How does a binder grip a surface that mixes exposed strands, acidic side chains and a few greasy ones? Nonpolar groups favor burial, but polar groups shed water at a cost unless they find new partners. The target posing this problem is a predicted nuclease of the RNase H fold, HicB family, from Alphaproteobacteria, possibly a single domain of it.

Target: MMYFQALIHKDQDSSFGVSFPDVEGCFSAGETMEEAVANASEALQLYFEDQAEIPEPRKMDELVNLPEIKAELAAGAVLVAVPYMWLSGKQVRVNVSLDTAMLSAIDQAAKAHGLNRSAYLVSAAQAAMNFKPAERH

Starting nanobody: QVQLQESGGGLVQPGGSLRLSCAASGSLSSFIVFGWYRQAPGKQRELVAAIITPSFKYYADSVKGRFTISRDNAKNTVYLQMNSLKPEDTAVYYCTALPKRGAPGYWGQGTQVTVSS

A model of the two together, with the target as the first chain:
């Protein structure tokens, strides 16, 4: 799991704005800090969806010493580490053995969420690994 | 739906100035981040500037100090002031919006900027 630093800023009369020093052109916003962080996580997922390679994120120690980042922090911006799990986009077939009742329950849950079996299994595994996707609005 | 309409392009001499406007309409959200991209013939579209909040802006290195992005929320209009224009700035300029999170989802039709003698 990778962590990209999100630079979050708020003017007196605006929403929270988000940029990523290591991901040019990836932006988001939110009305609250919590919303901005959640939207930033989804922004990374969408931005990298079509990417063959993911840039190596710089460490917090390195970023805070850059003059432009220091200026933003002095103006009241904050850096927040946003987790990203790199997915290659390549799928492979795997064989698993499951109890038939469990498989039926999985398929019912997938259908209830509007997902096929594979998408549901990935979503459930992500939730179990403490990765929490941004809430959609 | 968000609709974007660019204006203000044209032919200008090197060293001259132009101001691009982008009028936004439709179902706007307080979350919308606006940006300007440009595309020269035969080249990839590149990000030029973005405005995330009134004081939180992004500029590509090639335009820093020469271009200024701004937003008038009362008019739902985004501006790109382009000064000290160079022949290398010749491109079609597109206004973009992120109606939600992630990559730009709405694009204008573009406005041509030509910098030549």
């Amino acid at each position: 799991m990778m962590y990209f630093q999100a630079l979050i800023h708020k003017d007196q009369d605006s929403s929270f704005g988000v940029s990523f020093p290591d991901v040019e052109g990836c932006f988001s916003a939110g009305e609250t800090m919590e919303e901005a962080v959640a939207n930033a996580s989804e922004a990374l997922q969408l931005y990298f969806e079509d990417q063959a390679e993911i840039p190596e994120p710089r460490k917090m120690d390195e970023l805070v010493n850059l003059p432009e980042i220091k200026a933003e922090l002095a103006a009241g911006a904050v850096l927040v580490a946003v987790p990203y799990m790199w997915l290659s986009g390549k799928q492979v077939r795997v064989n698993v053995s499951l109890d038939t009742a469990m498989l039926s329950a999985i398929d019912q849950a997938a259908k209830a969420h509007g997902l096929n079996r594979s998408a549901y299994l990935v979503s459930a595994a992500q939730a179990a690994m403490n990765f929490k996707p941004a809430e959609r609005h | 739906q968000v609709q974007l309409q660019e204006s203000g392009g044209g032919l200008v001499q090197p060293g001259g100035s132009l101001r691009l406007s982008c009028a936004a309409s439709g179902s706007l959200s307080s979350f919308i981040v606006f940006g300007w991209y440009r595309q020269a013939p035969g080249k990839q579209r590149e990000l030029v500037a973005a405005i995330i909040t009134p004081s939180f802006k992004y500029y590509a290195d090639s335009v820093k100090g020469r271009f200024t992005i701004s937003r008038d929320n009362a008019k739902n209009t985004v501006y790109l002031q382009m000064n000290s224009l160079k022949p290398e700035d010749t491109a079609v300029y597109y206004c973009t919006a992120l109606p939600k999170r992630g990559a730009p989802g709405y694009w204008g039709q573009g406005t041509q900027v030509t910098v030549s003698s």

All structures and binding outcomes here are computed, with no experimental measurement behind them. Numbering runs sequentially along each chain rather than by an antibody scheme. Every mutation is in the binder and is made on the incumbent, the best design so far.

## Design 1: F31P and Y58N

Does the F31P/Y58N variant bind the target more tightly than the incumbent?

Prediction: No, binding is essentially unchanged. In CDR1, F31 only grazes target A29 and E31, and proline makes no lasting contact. In CDR2, Y58 hydrogen-bonds to target E24 and leans on F27, while asparagine keeps only F27. The E24 bond seems dispensable, unless the mutations offset each other.

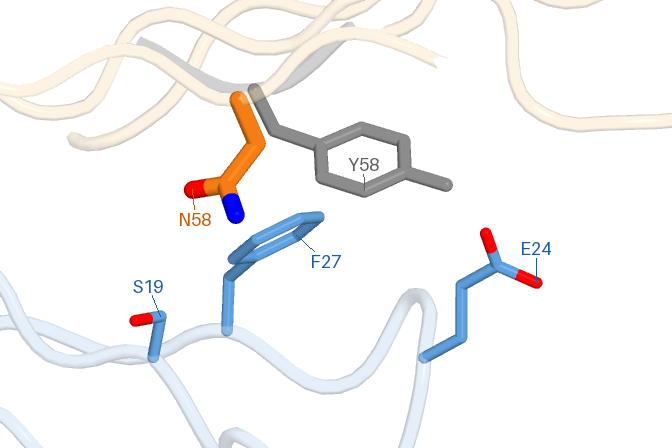
Y58N near target S19, E24 and F27, with the old side chain gray, the new one orange and target residues blue. Each close-up shows one of several predicted models, with close polar atoms joined by dashes; the text goes by what most predictions agree on, which may be fewer bonds.

## Design 2: I52T

Is binding better after I52T, or not?

Prediction: It is far worse. I52 in CDR2 rests against target G17 and F27, and with threonine no reliable complex emerges. A smaller, polar side chain probably suits this nonpolar patch poorly.

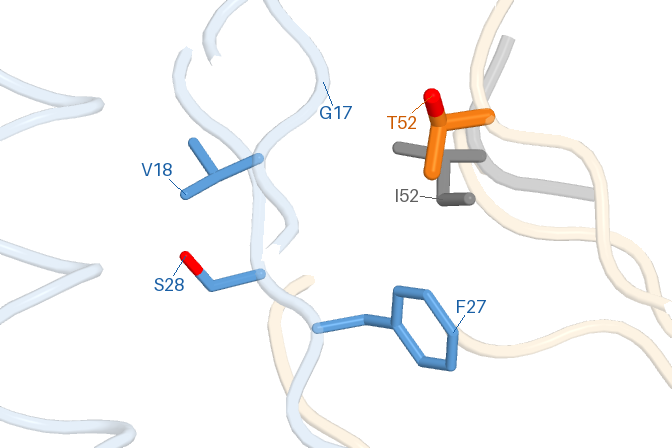
I52T beside target G17, V18, F27 and S28.

## Design 3: T53A

Does T53A make a better, worse or equivalent binder?

Prediction: A far worse binder. The CDR2 residue T53 hydrogen-bonds to target D11. Alanine has no hydroxyl to offer, and the model finds no convincing placement, suggesting that this bond anchors the loop.

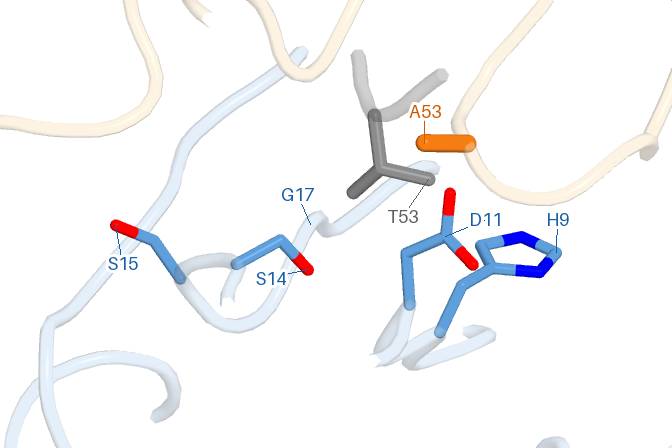
T53A with target H9, D11 and S15.

## Design 4: Y58K and R101A

Could you check whether the Y58K/R101A version improves on the incumbent?

Prediction: Yes, it is the better binder and becomes the incumbent. K58 merely brushes target E24 and F27, giving up tyrosine's hydrogen bond. In CDR3, A101 loses arginine's salt bridge to target E42 and only skims that helix. These losses do not explain the gain, and neither mutation can be credited alone.

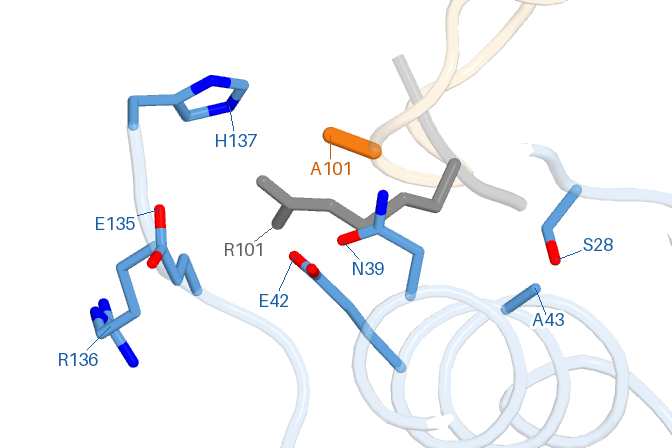
R101A near target N39, E42 and A43.

## Design 5: T53A and K100S

Will the target be bound less tightly after T53A and K100S?

Prediction: Yes, far less tightly. Beforehand, T53 bonds to target D11, and the backbone of K100 in CDR3 bonds to target N39. Afterward there is no dependable pose. T53A did as much alone, so this says little about K100S.

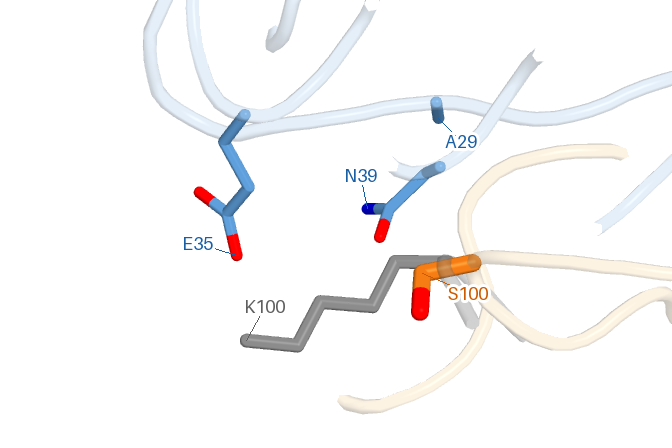
K100S near target A29, E35 and N39.

## Design 6: I32L

Is I32L neutral as far as binding goes?

Prediction: Yes, about neutral. Neither isomer holds a steady target contact from this CDR1 position, so there is apparently little to disturb.

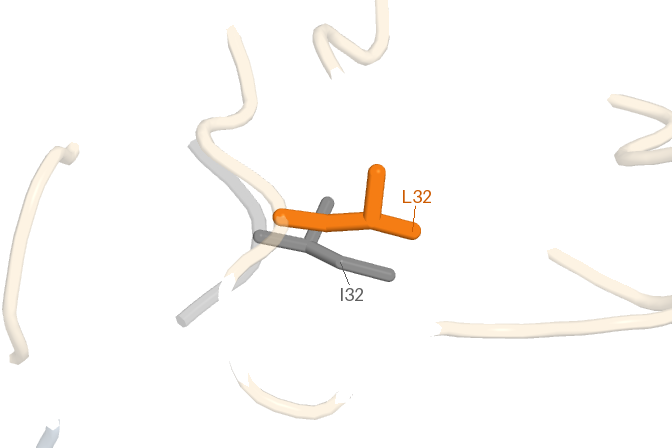
I32L, with no target residue near enough to draw.

## Design 7: I52V

Does the I52V variant bind more tightly than the incumbent?

Prediction: No, binding is weaker. Valine still meets target G17 and F27 but is one carbon shorter. Alongside the larger loss with threonine, this suggests that both size and nonpolar character matter.

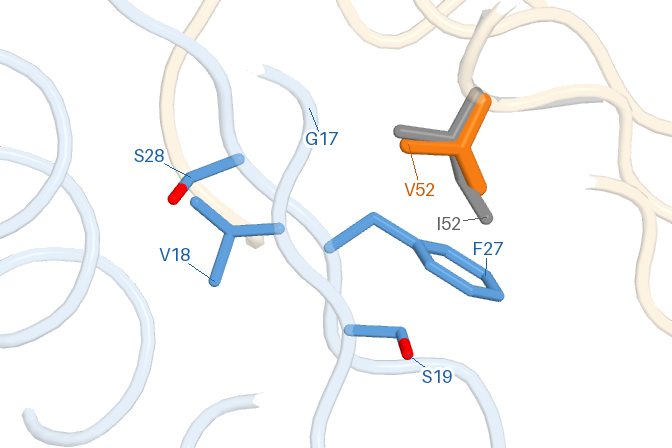
I52V beside target G17, S19 and F27.

## Design 8: F56Y

Does F56Y improve binding, or not?

Prediction: Binding is about unchanged. F56 in CDR2 lies across target L7, H9, G17, V18 and E72. Tyrosine adds hydrogen bonds to S19 and E72, and binder K58 gains a salt bridge to E72. However, the L7 contact goes, as does the bond from binder S55 to H9. Gains and losses may cancel.

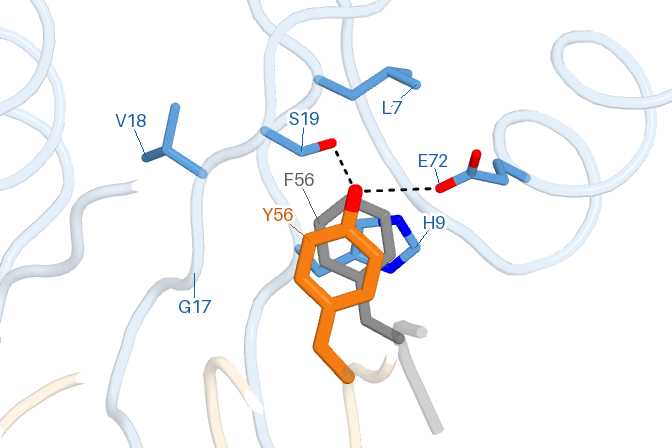
F56Y among target L7, H9, S19 and E72.

## Design 9: F31H and L98Y

Evaluate F31H with L98Y: better binder, worse binder, or equivalent?

Prediction: Roughly equivalent. H31 hydrogen-bonds to target S15 and E31, where phenylalanine had no steady partner. In CDR3, Y98 keeps leucine's contact with target F27 and adds a bond to the G25 backbone. The new bonds may only repay the cost of displacing water.

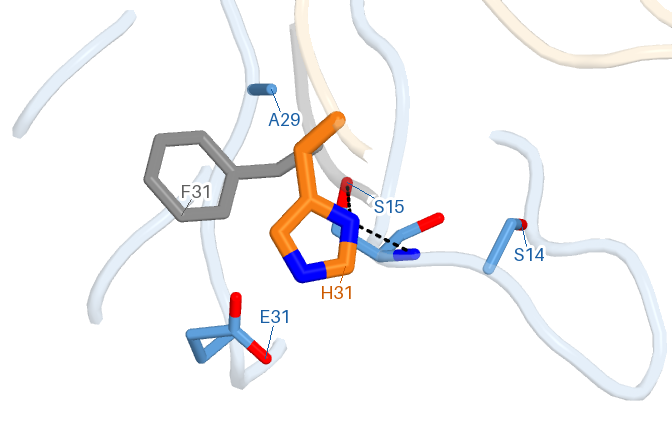
F31H near target S14, S15 and E31.

## Design 10: F56W

Would you judge the F56W version a better binder than the incumbent?

Prediction: Yes, it is better, and it takes over as incumbent. Tryptophan keeps target L7 and H9, trades G17 and V18 for S19, and hydrogen-bonds to E72. Tyrosine also bonded to E72 without benefit, so the broader ring and retained L7 contact may matter more.

The pose also shifts. Binder Y37 reaches target G25, K100 reaches target S15, and L98 moves from target F27 to S28. Binder S55 loses its bond to target H9, and K64 its salt bridge to target E68.

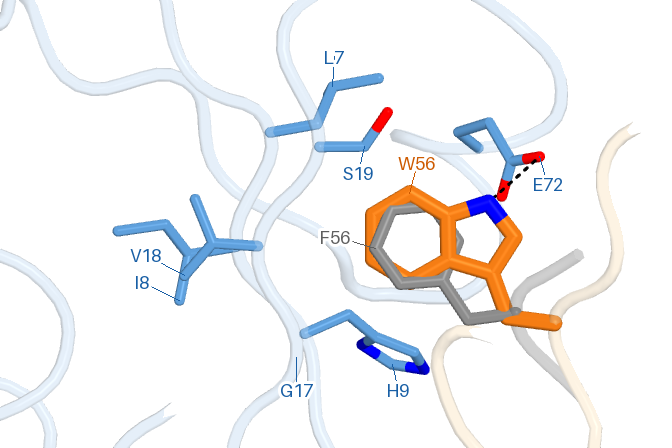
F56W among target L7, H9, S19 and E72.

## Design 11: A50I and S55Q

Do A50I and S55Q, both in CDR2, loosen the hold on the target?

Prediction: Yes, greatly. I50 touches target F27 as alanine did. Q55 keeps the backbone bond to target D11 but loses serine's side-chain bond. The pose moves, separating framework Y37 from target G25. Crowding or the lost bond could be responsible.

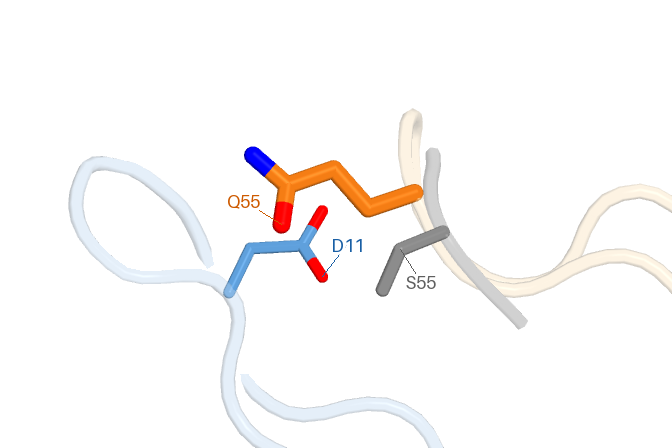
S55Q beside target D11.

## Design 12: K100S

Is K100S alone a neutral change?

Prediction: No, it is detrimental. K100 lies against target S15 and pairs backbones with G30. Serine exchanges these for a hydrogen bond to target E31, and binder A101 loses its backbone bond to target N39. The long lysine may help hold CDR3 in register.

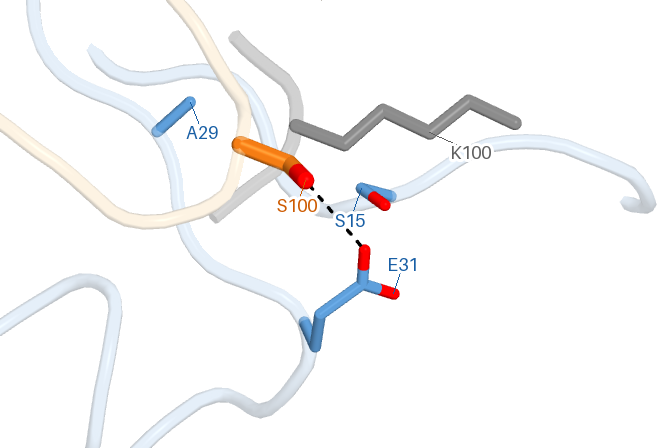
K100S near target S15, A29 and E31.

## Design 13: P104E

Is the target bound more tightly by the P104E variant?

Prediction: Yes, more tightly, making this the new incumbent. P104 in CDR3 has no stable contact, whereas glutamate lies against target L46. Binder L98 gains target A29 and A101 gains target G30, while K100 now meets target S15 through a backbone bond. Leucine offers no partner for a charge, so releasing proline's constraint may be what helps the loop settle.

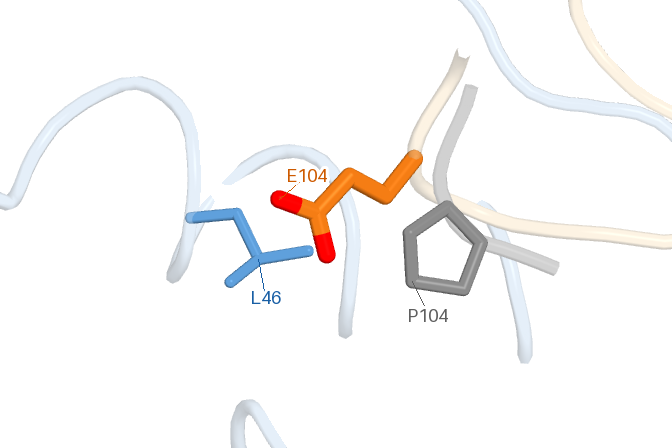
P104E beside target L46.

## Design 14: V33F and L98F

Is binding better after V33F and L98F, or not?

Prediction: It is far worse. F33 in CDR1 meets target F27 as valine did, and F98 shifts from leucine's target partners, S28 and A29, to F27 and S28. Binder K100 loses its backbone pairing with target G30. The added rings probably crowd this area, though their effects cannot be separated.

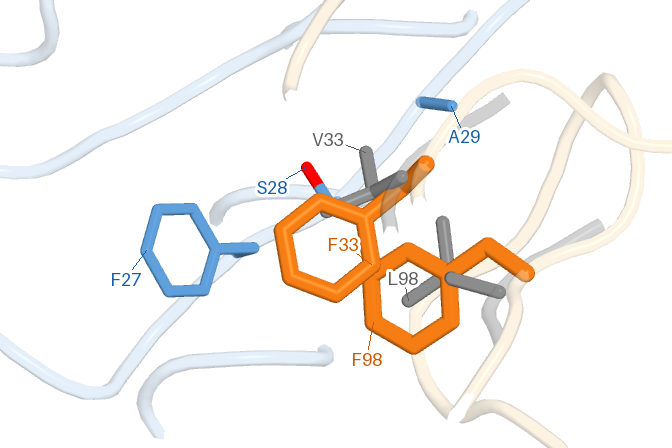
V33F and L98F around target F27, S28 and A29.

## Design 15: G102T

How does G102T rate: better, worse or equivalent?

Prediction: A worse binder. G102 in CDR3 pairs its backbone with that of target A29. Threonine loses this bond and only grazes target N39, while binder L98 and A101 slip off target A29 and G30. The close approach probably depends on glycine's small size or flexibility.

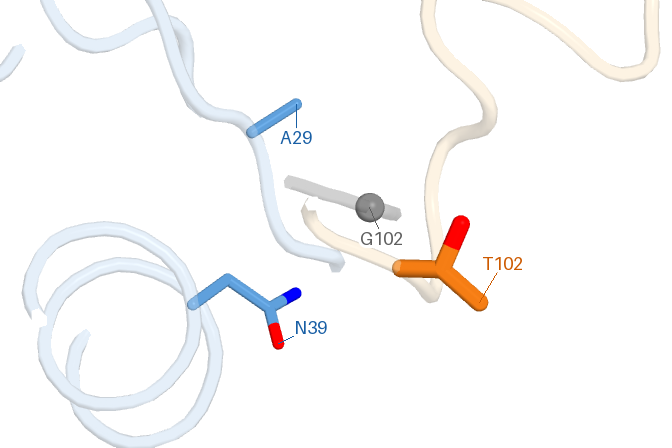
G102T near target A29 and N39.

## Design 16: L98R

Could you check whether the L98R version outdoes the incumbent?

Prediction: No, it is a poorer binder. Arginine bonds to the backbone of target F27 and keeps S28, but gives up leucine's contact with A29. Binder K100 and A101 lose their holds on target S15 and G30. A long, charged side chain seems to unsettle the loop.

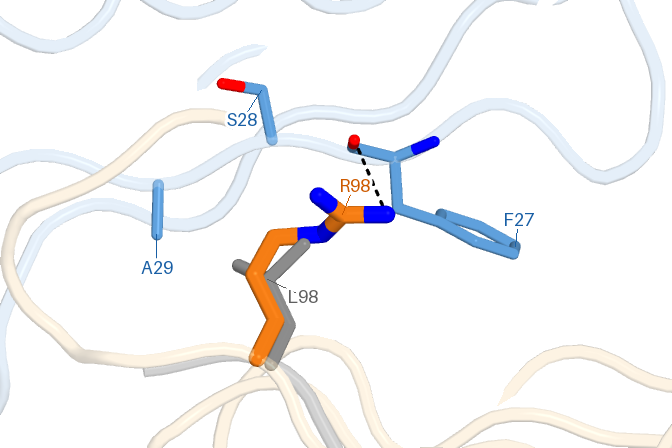
L98R beside target F27, S28 and A29.

## Design 17: E104D

Will the target be bound less tightly after E104D?

Prediction: No, about equally tightly. Aspartate still touches target L46, although binder L98 loses target A29. Glutamate's extra length appears unimportant, and the incumbent stays.

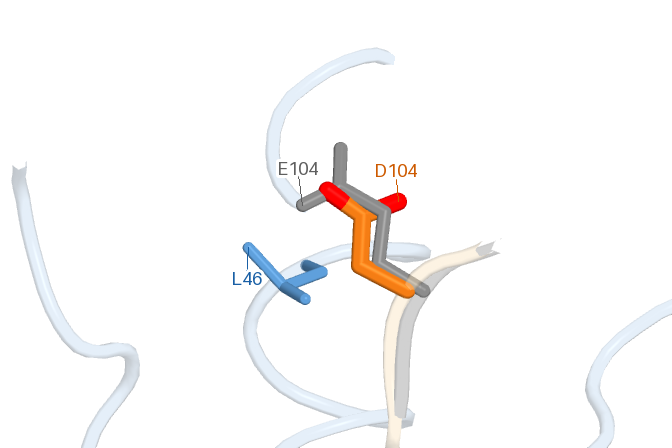
E104D beside target L46.

## What the predictions favor

The best design overall is design 13, carrying Y58K, F56W, R101A and P104E. It is predicted to bind far better than the start, with a confidently modelled interface.

Final nanobody: QVQLQESGGGLVQPGGSLRLSCAASGSLSSFIVFGWYRQAPGKQRELVAAIITPSWKKYADSVKGRFTISRDNAKNTVYLQMNSLKPEDTAVYYCTALPKAGAEGYWGQGTQVTVSS

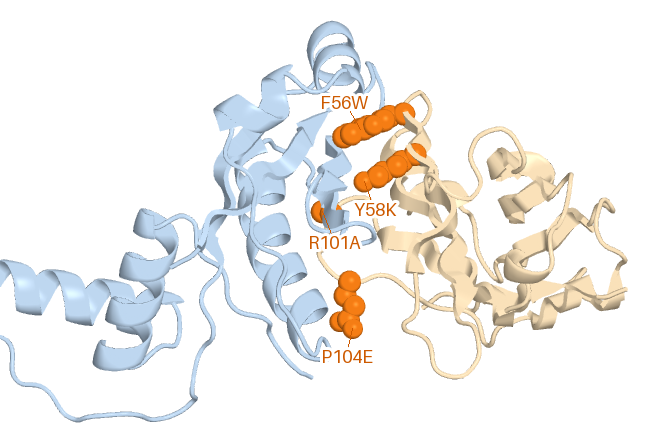
The whole final complex, with the target pale blue, the binder pale orange and side chains that differ from the start as orange spheres.

The predictions favor a snug nonpolar cradle for target F27, formed by binder V33, L47, A50 and I52, with isoleucine preferred over valine or threonine at 52. Target D11 is served by the small hydroxyl side chains of binder T53 and S55. Tryptophan is the best aromatic tried at binder position 56, spanning target L7, H9, S19 and E72.

In CDR3, the models favor L98 against target S28 and A29, with K100 and G102 pairing backbones with target G30 and A29. Either acidic residue is predicted to do better than proline at binder position 104, beside target L46. The binder's original bonds to target E24 and E42 appear expendable.

The predictions argue against removing the hydroxyl at binder position 53, replacing G102 with threonine, or putting arginine at 98. They also caution against combining bulkier side chains around target F27, and against assuming that an extra hydrogen bond will improve predicted binding.